Q: Which residue stands out at this site?

A: A leucine near the end of the target's chain, where the starting nanobody meets both side chain and backbone. The target is a cyanobacterial AraC-family transcriptional regulator, possibly just one domain. All structures and effects on binding here come from computation, not experiment.

Q: The target reads: MEQNLSLEELTTIAQMSPHHFSRLFKQSTGLSPHQYVIRCRVERAKQLLLKGEMTIAEVAATVGFYDQSHFAHYFRRLMGVTPKALLK

The starting nanobody, numbered sequentially, reads: DVQLQESGGGLVQAGGSLRLSCAASGSIFDFFAIGWWRQAPGKEREFVARILSGGSTLLADSVKGRFTISIDSAENTLALQMNRLKPEDTAVYYCFALRDSDYWGQGTQVTVSS

This is the structural model for those sequences.
């Protein structure tokens, strides 16, 4: 999963406005581009956590969350448990 | 901006069933995730179930096989069907939606007597 393509980069590749791309992306996937990226980051974070080779902070940074608080927030909302609880 | 209203709570004997509903003020399909959390007295709010945009569902291990989460698109409502209820299911149940931020309903009480 390649992360960190900005909306601006994607819209340049697709040669359309950011607003038009976001609307079409949401129509196609059910998610805004930002939400889709968050879902991908959380799914990859789950995989990395289950491997057990990295700290929670290292996983959060690796998948592209700026800080651990935002990571834990989305992880819990989407996976139903905290990152710490997943590792038990 | 976003308003969520729960209904369907009440008192039920162990082994019984209840169906909770949550009405949303906008299209229910506009949320990243929509679902249910619950809070028993003196405890932190805990996850029960959610549906992602795109239809993927997840239920807490403690309710798998007993609870079913669904969306009624015609009524624009989220539902939680709760079967084989146990006293430990007693809690305030909150409708929850994730979009640009967290949105919570005001909660509905479910009480399961032995």
């Amino acid at each position: 999963m390649e992360q960190n393509l900005s909306l601006e980069e994607l819209t340049t590749i697709a040669q359309m406005s950011p607003h038009h791309f976001s609307r079409l992306f949401k129509q196609s996937t059910g998610l805004s581009p930002h939400q889709y990226v968050i879902r991908c980051r959380v799914e990859r974070a789950k995989q990395l956590l289950l491997k057990g080779e990295m700290t929670i902070a290292e996983v959060a940074a690796t998948v592209g969350f700026y800080d651990q608080s935002h990571f834990a927030h989305y992880f819990r909302r989407l996976m139903g448990v905290t990152p710490k609880a997943l590792l038990k | 901006d976003v308003q969520l209203q729960e209904s369907g709570g009440g008192l039920v004997q162990a082994g019984g069933s209840l169906r909770l509903s949550c009405a949303a003020s906008g299209s229910i399909f506009d949320f990243f995730a929509i679902g249910w959390w619950r809070q028993a007295p003196g405890k932190e709010r805990e996850f029960v179930a959610r549906i992602l945009s795109g239809g993927s569902t997840l239920l807490a291990d403690s309710v798998k096989g007993r609870f079913t989460i669904s969306i009624d698109s015609a009524e624009n409502t989220l539902a939680l069907q709760m079967n084989r209820l146990k006293p430990e299911d007693t809690a305030v149940y909150y409708c929850f939606a994730l979009r640009d931020s967290d949105y919570w309903g005001q909660g509905t009480q479910v009480t399961v007597s032995s």

Changing the binder's F to L at position 32 and D to S at 102, does affinity improve? F32 rests against target L31, Q35, I38 and that leucine, L78; D102 forms a salt bridge with target R77.

A: No, predicted affinity drops sharply, and no reliable pose emerges. Shrinking a well-packed side chain and removing a charge pair could each hurt.

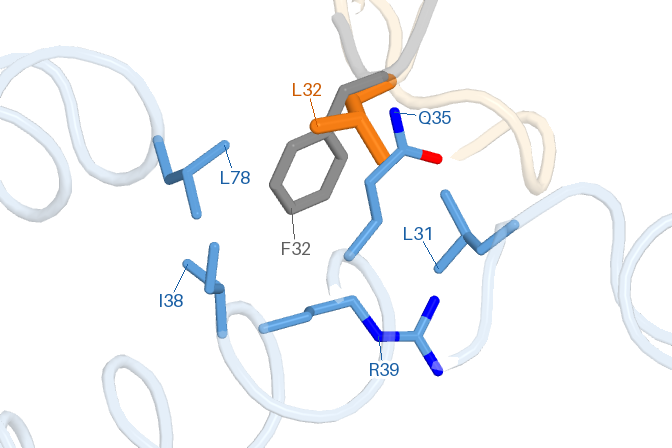
F to L at 32, overlaid on the earlier pose, with the old side chain gray, the new orange, and target L31, Q35, I38, R39 and L78 blue. Each close-up shows one of several predicted models, with close polar atoms joined by dashes; the text goes by what most predictions agree on, which may be fewer bonds.

Q: Would D to G at 30 and R to K at 50 strengthen the grip? Binder D30 grazes target K26, and R50 hydrogen-bonds to target L78's backbone.

A: No, the modelled grip is far weaker, with placement uncertain. Lysine keeps the charge but may miss that backbone, while glycine may loosen CDR1.

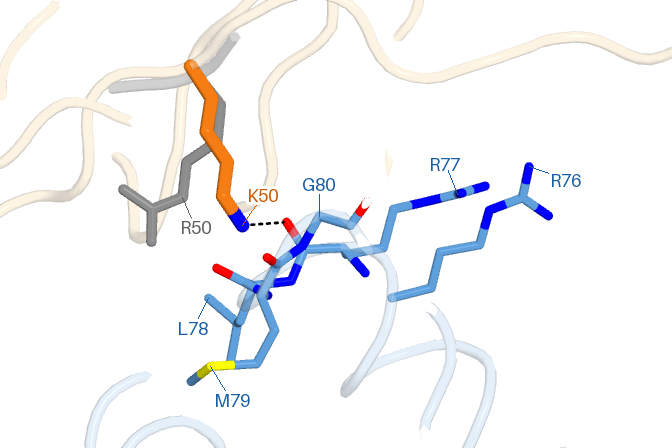
R to K at 50, near target R76 through G80.

Q: Do F to L at 31 and L to F at 52 cost any binding? Binder F31 has no steady partner; L52 leans on target R39.

A: No, predicted binding gains, making this the best design so far. F52 in CDR2 spans target R39 and L78, binder L31 brushes target K26 and Q35, and binder L98 now reaches L78 too. The ring plausibly covers more nonpolar surface, though either mutation could contribute.

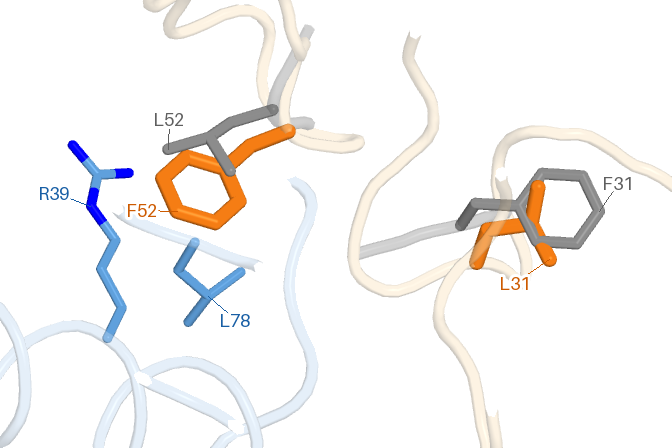
L to F at 52 and F to L at 31, with target R39 and L78.

Q: From there, do F to S at 29 and F to T at 52 improve affinity? Binder F29 makes a backbone hydrogen bond with target K26; F52 covers R39 and L78.

A: No, computed affinity falls steeply. S29 keeps the bond, but T52 only skims target L31, probably being too short to replace the ring.

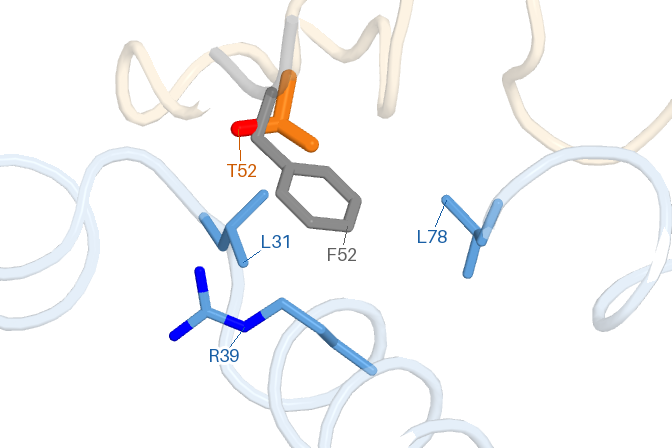
F to T at 52, with target L31, R39 and L78.

Q: Would D to Q at 30 and L to I at 98 tighten the grip? Binder D30 grazes target K26; L98 in CDR3 nestles against target Y74, R77 and L78.

A: No, it is predicted to loosen greatly, without a dependable pose. Isoleucine branches nearer the backbone and may fit poorly; losing the acid might also matter.

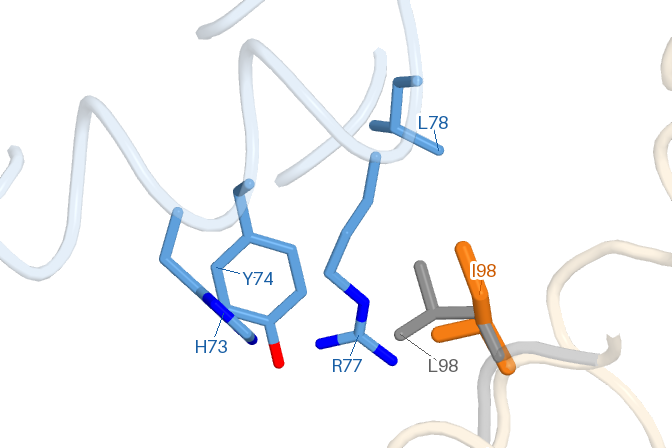
L to I at 98, with target H73, Y74, R77 and L78.

Q: Is there a cost to L to R at 31 and S to W at 56? Binder L31 brushes target K26 and Q35, and S56 brushes target R39.

A: Yes, much of the predicted binding goes, and the pose is unresolved. Arginine could repel K26, or tryptophan crowd the edge.

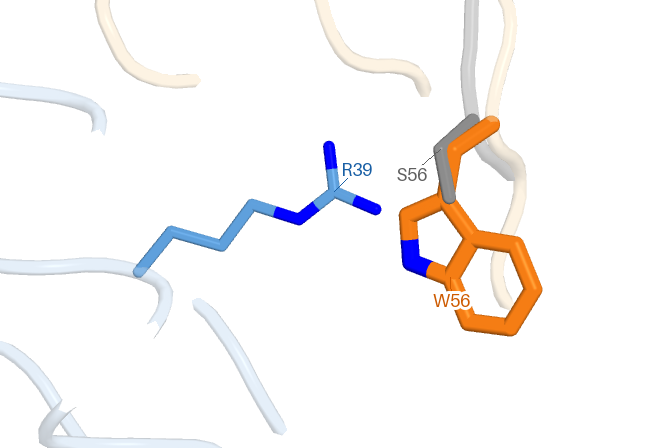
S to W at 56, overlaid on the earlier pose beside target R39.

Q: Does affinity rise with S to E at 53 and G to Y at 54? Binder S53 hydrogen-bonds to target G30's backbone; G54 skims target T29 and G30.

A: No, expected affinity plunges, with no convincing placement. This CDR2 turn may lack room for larger residues or need glycine's flexibility.

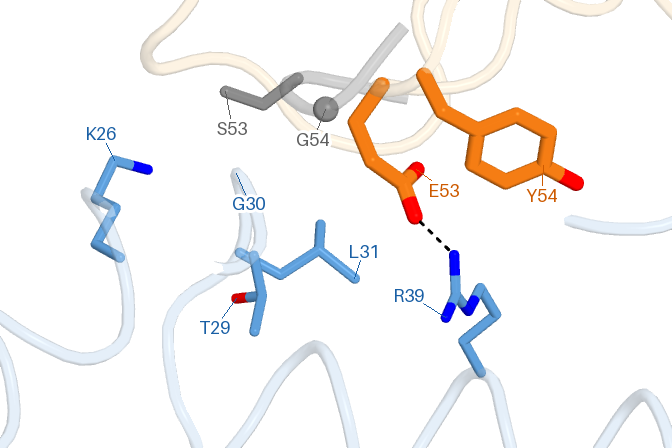
S to E at 53 and G to Y at 54, near target K26, T29, G30, L31 and R39.

Q: Would F to Y at 29 and D to R at 102 firm up the hold? Binder F29 bonds through backbone with target K26; D102 pairs with target R77 and here also hydrogen-bonds to H73.

A: No, the modelled hold is much weaker and the pose unclear. A positive charge facing R77 is the likelier culprit.

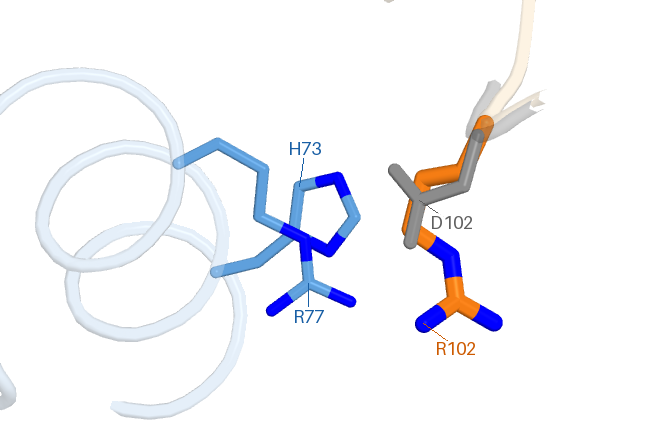
D to R at 102, overlaid on the earlier pose beside target H73 and R77.

Q: Do we lose binding with L to Y at 31 and D to S at 102? Binder L31 lightly meets target K26 and Q35; D102 engages H73 and R77.

A: Yes, the predicted loss is large, leaving no trustworthy pose. Serine cannot form the salt bridge, a suspect shared with the first variant.

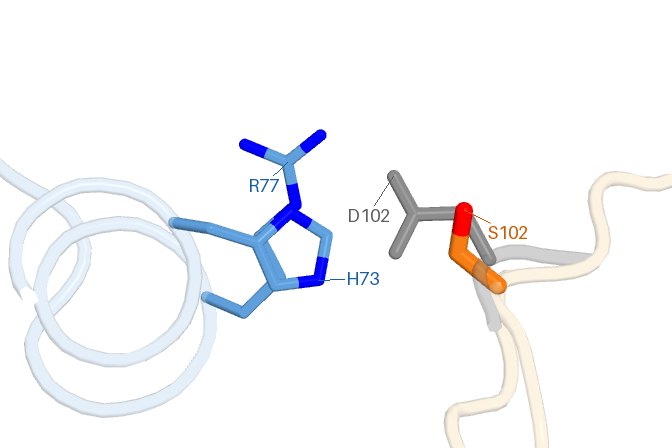
D to S at 102, overlaid on the earlier pose beside target H73 and R77.

Q: Is affinity better with S to R at 53 and L to F at 98? Binder S53 bonds to target G30; L98 contacts target Y74, R77 and L78.

A: No, computed affinity is far lower, and no pose settles. Both replacements add bulk where space may be tight.

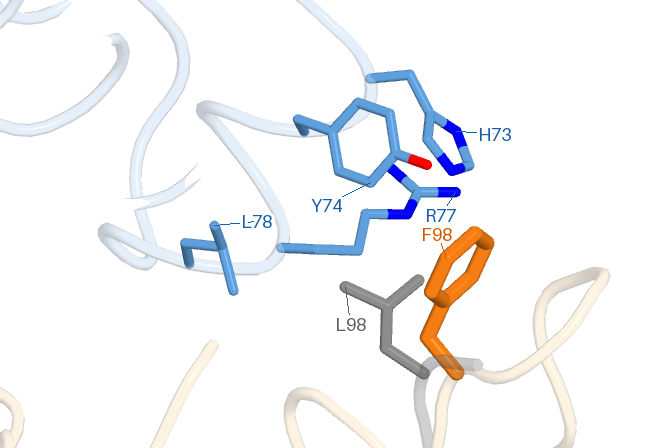
L to F at 98, overlaid on the earlier pose beside target H73, Y74, R77 and L78.

Q: Would S to R at 53 with L to M at 58 strengthen the grip? Binder S53 bonds to target G30, and L58 lies against target M79.

A: No, the predicted grip weakens badly, again without clear placement. Methionine is the milder change, so suspicion falls on the recurring arginine, perhaps repelled by target K26.

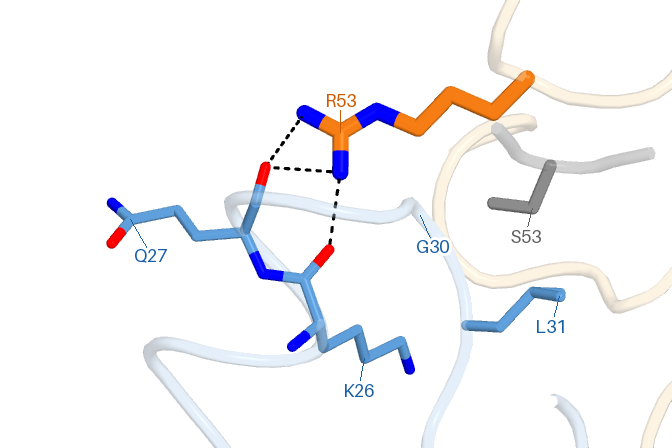
S to R at 53, near target K26, Q27, G30 and L31.

Q: Do F to M at 52 and F to Q at 96 sacrifice binding? Binder F52 covers target R39 and L78; F96 rests on target R77.

A: Yes, modelled binding falls heavily, and the pose is in doubt. Flat rings pack well along arginines, which these flexible replacements may not match.

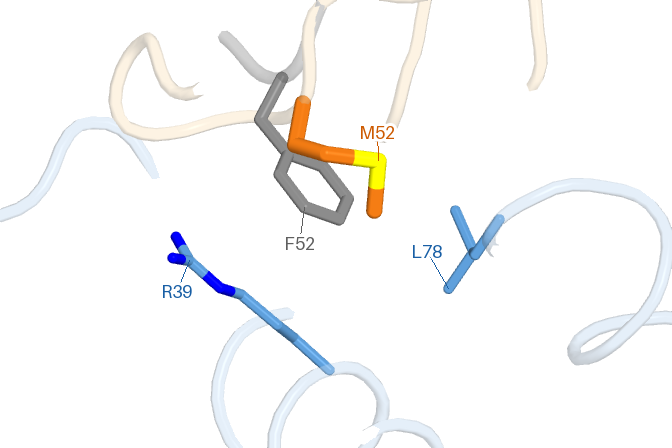
F to M at 52, overlaid on the earlier pose beside target R39 and L78.

Q: Do F to S at 29 and A to L at 33 improve affinity? Binder F29 has its backbone bond with target K26; A33 hardly reaches target L78.

A: Yes, predicted affinity improves, and this becomes the best design so far. S29 keeps the bond, L33 presses on L78, and framework W37 gains target G80, although binder S53 loses its G30 bond and L98 leaves L78. Leucine probably fills a nonpolar gap, but neither mutation appears alone. Tolerance of S29 here points to T52 as the earlier problem.

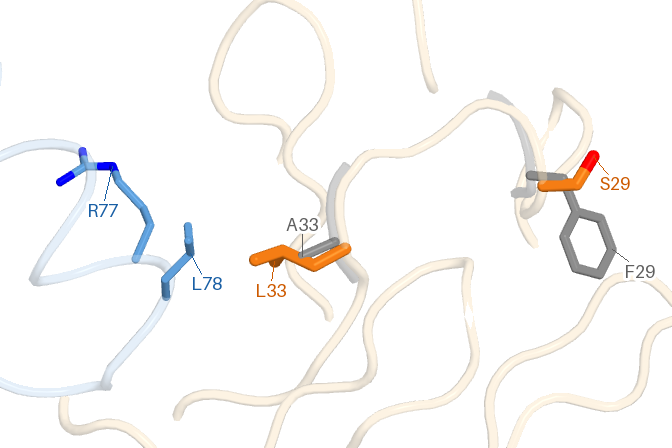
F to S at 29 and A to L at 33, with target R77 and L78.

Q: On that design, would S to F at 56 and D to G at 102 strengthen the hold? Binder S56 grazes target R39; D102 pairs with R77.

A: No, the expected hold is far weaker, with no reliable pose. The salt bridge is again impossible, and bulk at 56 may add trouble.

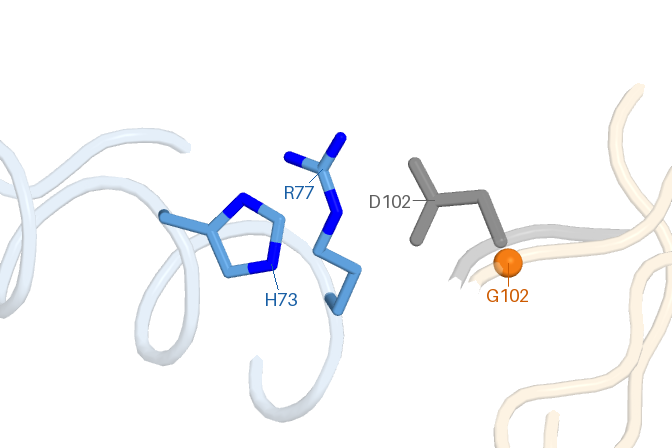
D to G at 102, overlaid on the earlier pose beside target H73 and R77.

Q: Do S to I at 53 and L to I at 58 carry a cost? Binder S53 now skims target K26, G30 and L31; L58 lies against M79.

A: Yes, a large predicted one. I53 just brushes G30, I58 trades M79 for a glancing touch on L78, and W37 loses G80. Branching near the backbone may spoil CDR2's fit.

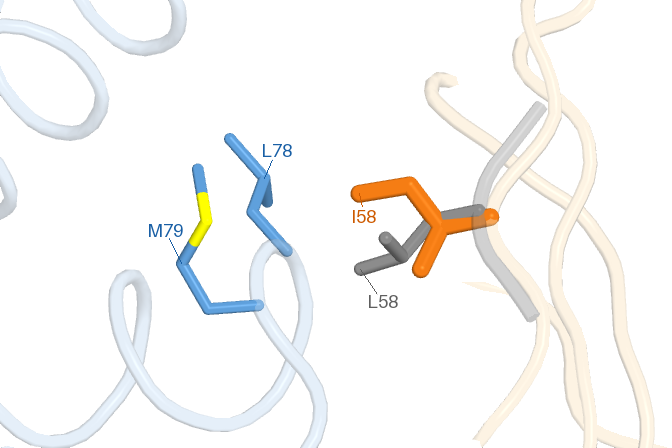
L to I at 58, with target L78 and M79.

Q: Does affinity improve with F to Y at 52 and S to Y at 56? Binder F52 covers target R39 and L78; S56 grazes R39.

A: No, computed affinity drops, though less steeply. Y52 keeps both partners, Y56 settles on R39, and S53 regains its G30 bond. These contacts don't explain the decline.

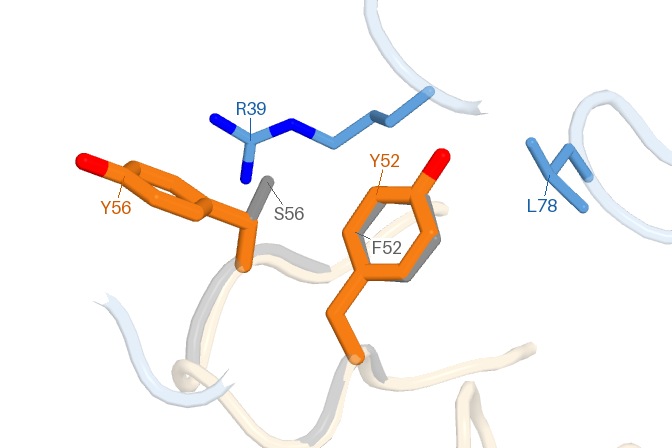
F to Y at 52 and S to Y at 56, with target R39 and L78.

Q: Would S to R at 29 and F to Y at 32 strengthen the grip? Binder S29 bonds through backbone with target K26; F32 now sits among target L31, Q35, I38, R39, Y74 and L78.

A: No, the modelled grip weakens greatly. R29 keeps its bond, and Y32 hydrogen-bonds to the backbone of Q35 and R39 but stops packing against R39 and Y74. S53 regains its G30 bond while W37 loses G80. The hydroxyl may displace the ring, or arginine may be unwelcome near K26.

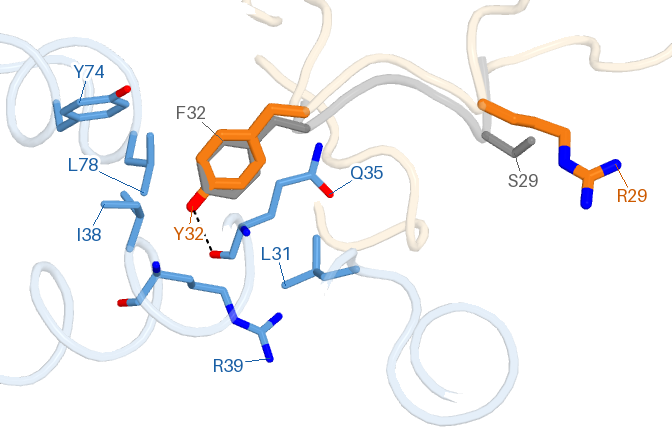
F to Y at 32 and S to R at 29, with target L31, Q35, I38, R39, Y74 and L78.

Q: Does S to R at 29 with F to W at 32 cost binding, starting from that same K26 bond and pocket?

A: Yes, predicted binding falls sharply. R29 has no steady partner, and W32 keeps the pocket except R39. Binder R45 gains a backbone bond with target R76, but L33 loses L78 and W37 loses G80. Tryptophan may be oversized, though the shared arginine clouds the blame.

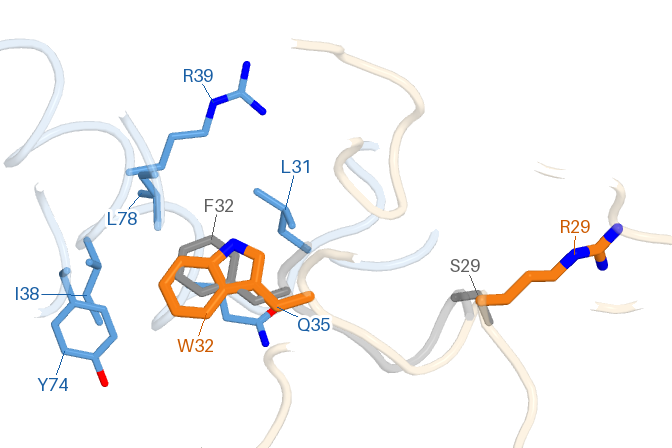
F to W at 32 and S to R at 29, with target L31, Q35, I38, R39, Y74 and L78.

Q: Which design is best overall?

A: The one carrying F to S at 29, F to L at 31, A to L at 33 and L to F at 52. It is predicted to bind far better than the start, with moderate confidence in its interface: DVQLQESGGGLVQAGGSLRLSCAASGSISDLFLIGWWRQAPGKEREFVARIFSGGSTLLADSVKGRFTISIDSAENTLALQMNRLKPEDTAVYYCFALRDSDYWGQGTQVTVSS

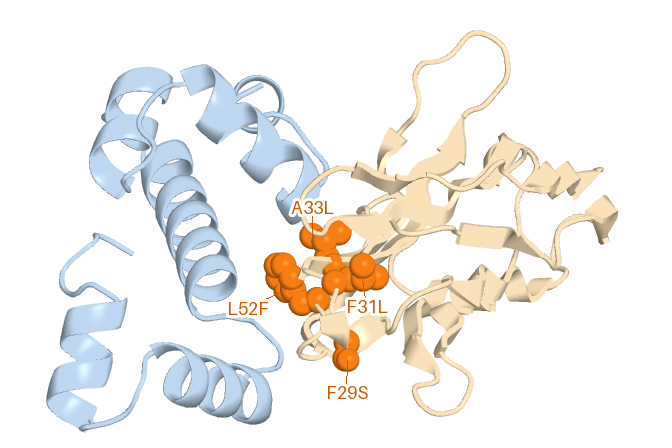
The final complex, target pale blue and binder pale orange, with changed side chains as orange spheres.

Q: What does this target want from a binder?

A: The predictions favor nonpolar cover around target L78, from binder F32, L33 and F52, with R50 bonding to its backbone. At target R77 they favor F96 and L98 for packing and acidic D102 for charge. Binder L58 covers target M79, framework W37 and F47 cover the R76 and G80 region, and serine suffices for the backbone bond at 29.

They disfavor removing the acid at 102, replacing phenylalanine at 32 or 52, enlarging 53, 54 or 56, isoleucine at 58 or 98, and added arginines facing this positively charged site. Every variant pairs its mutations, so each single-position preference remains an inference.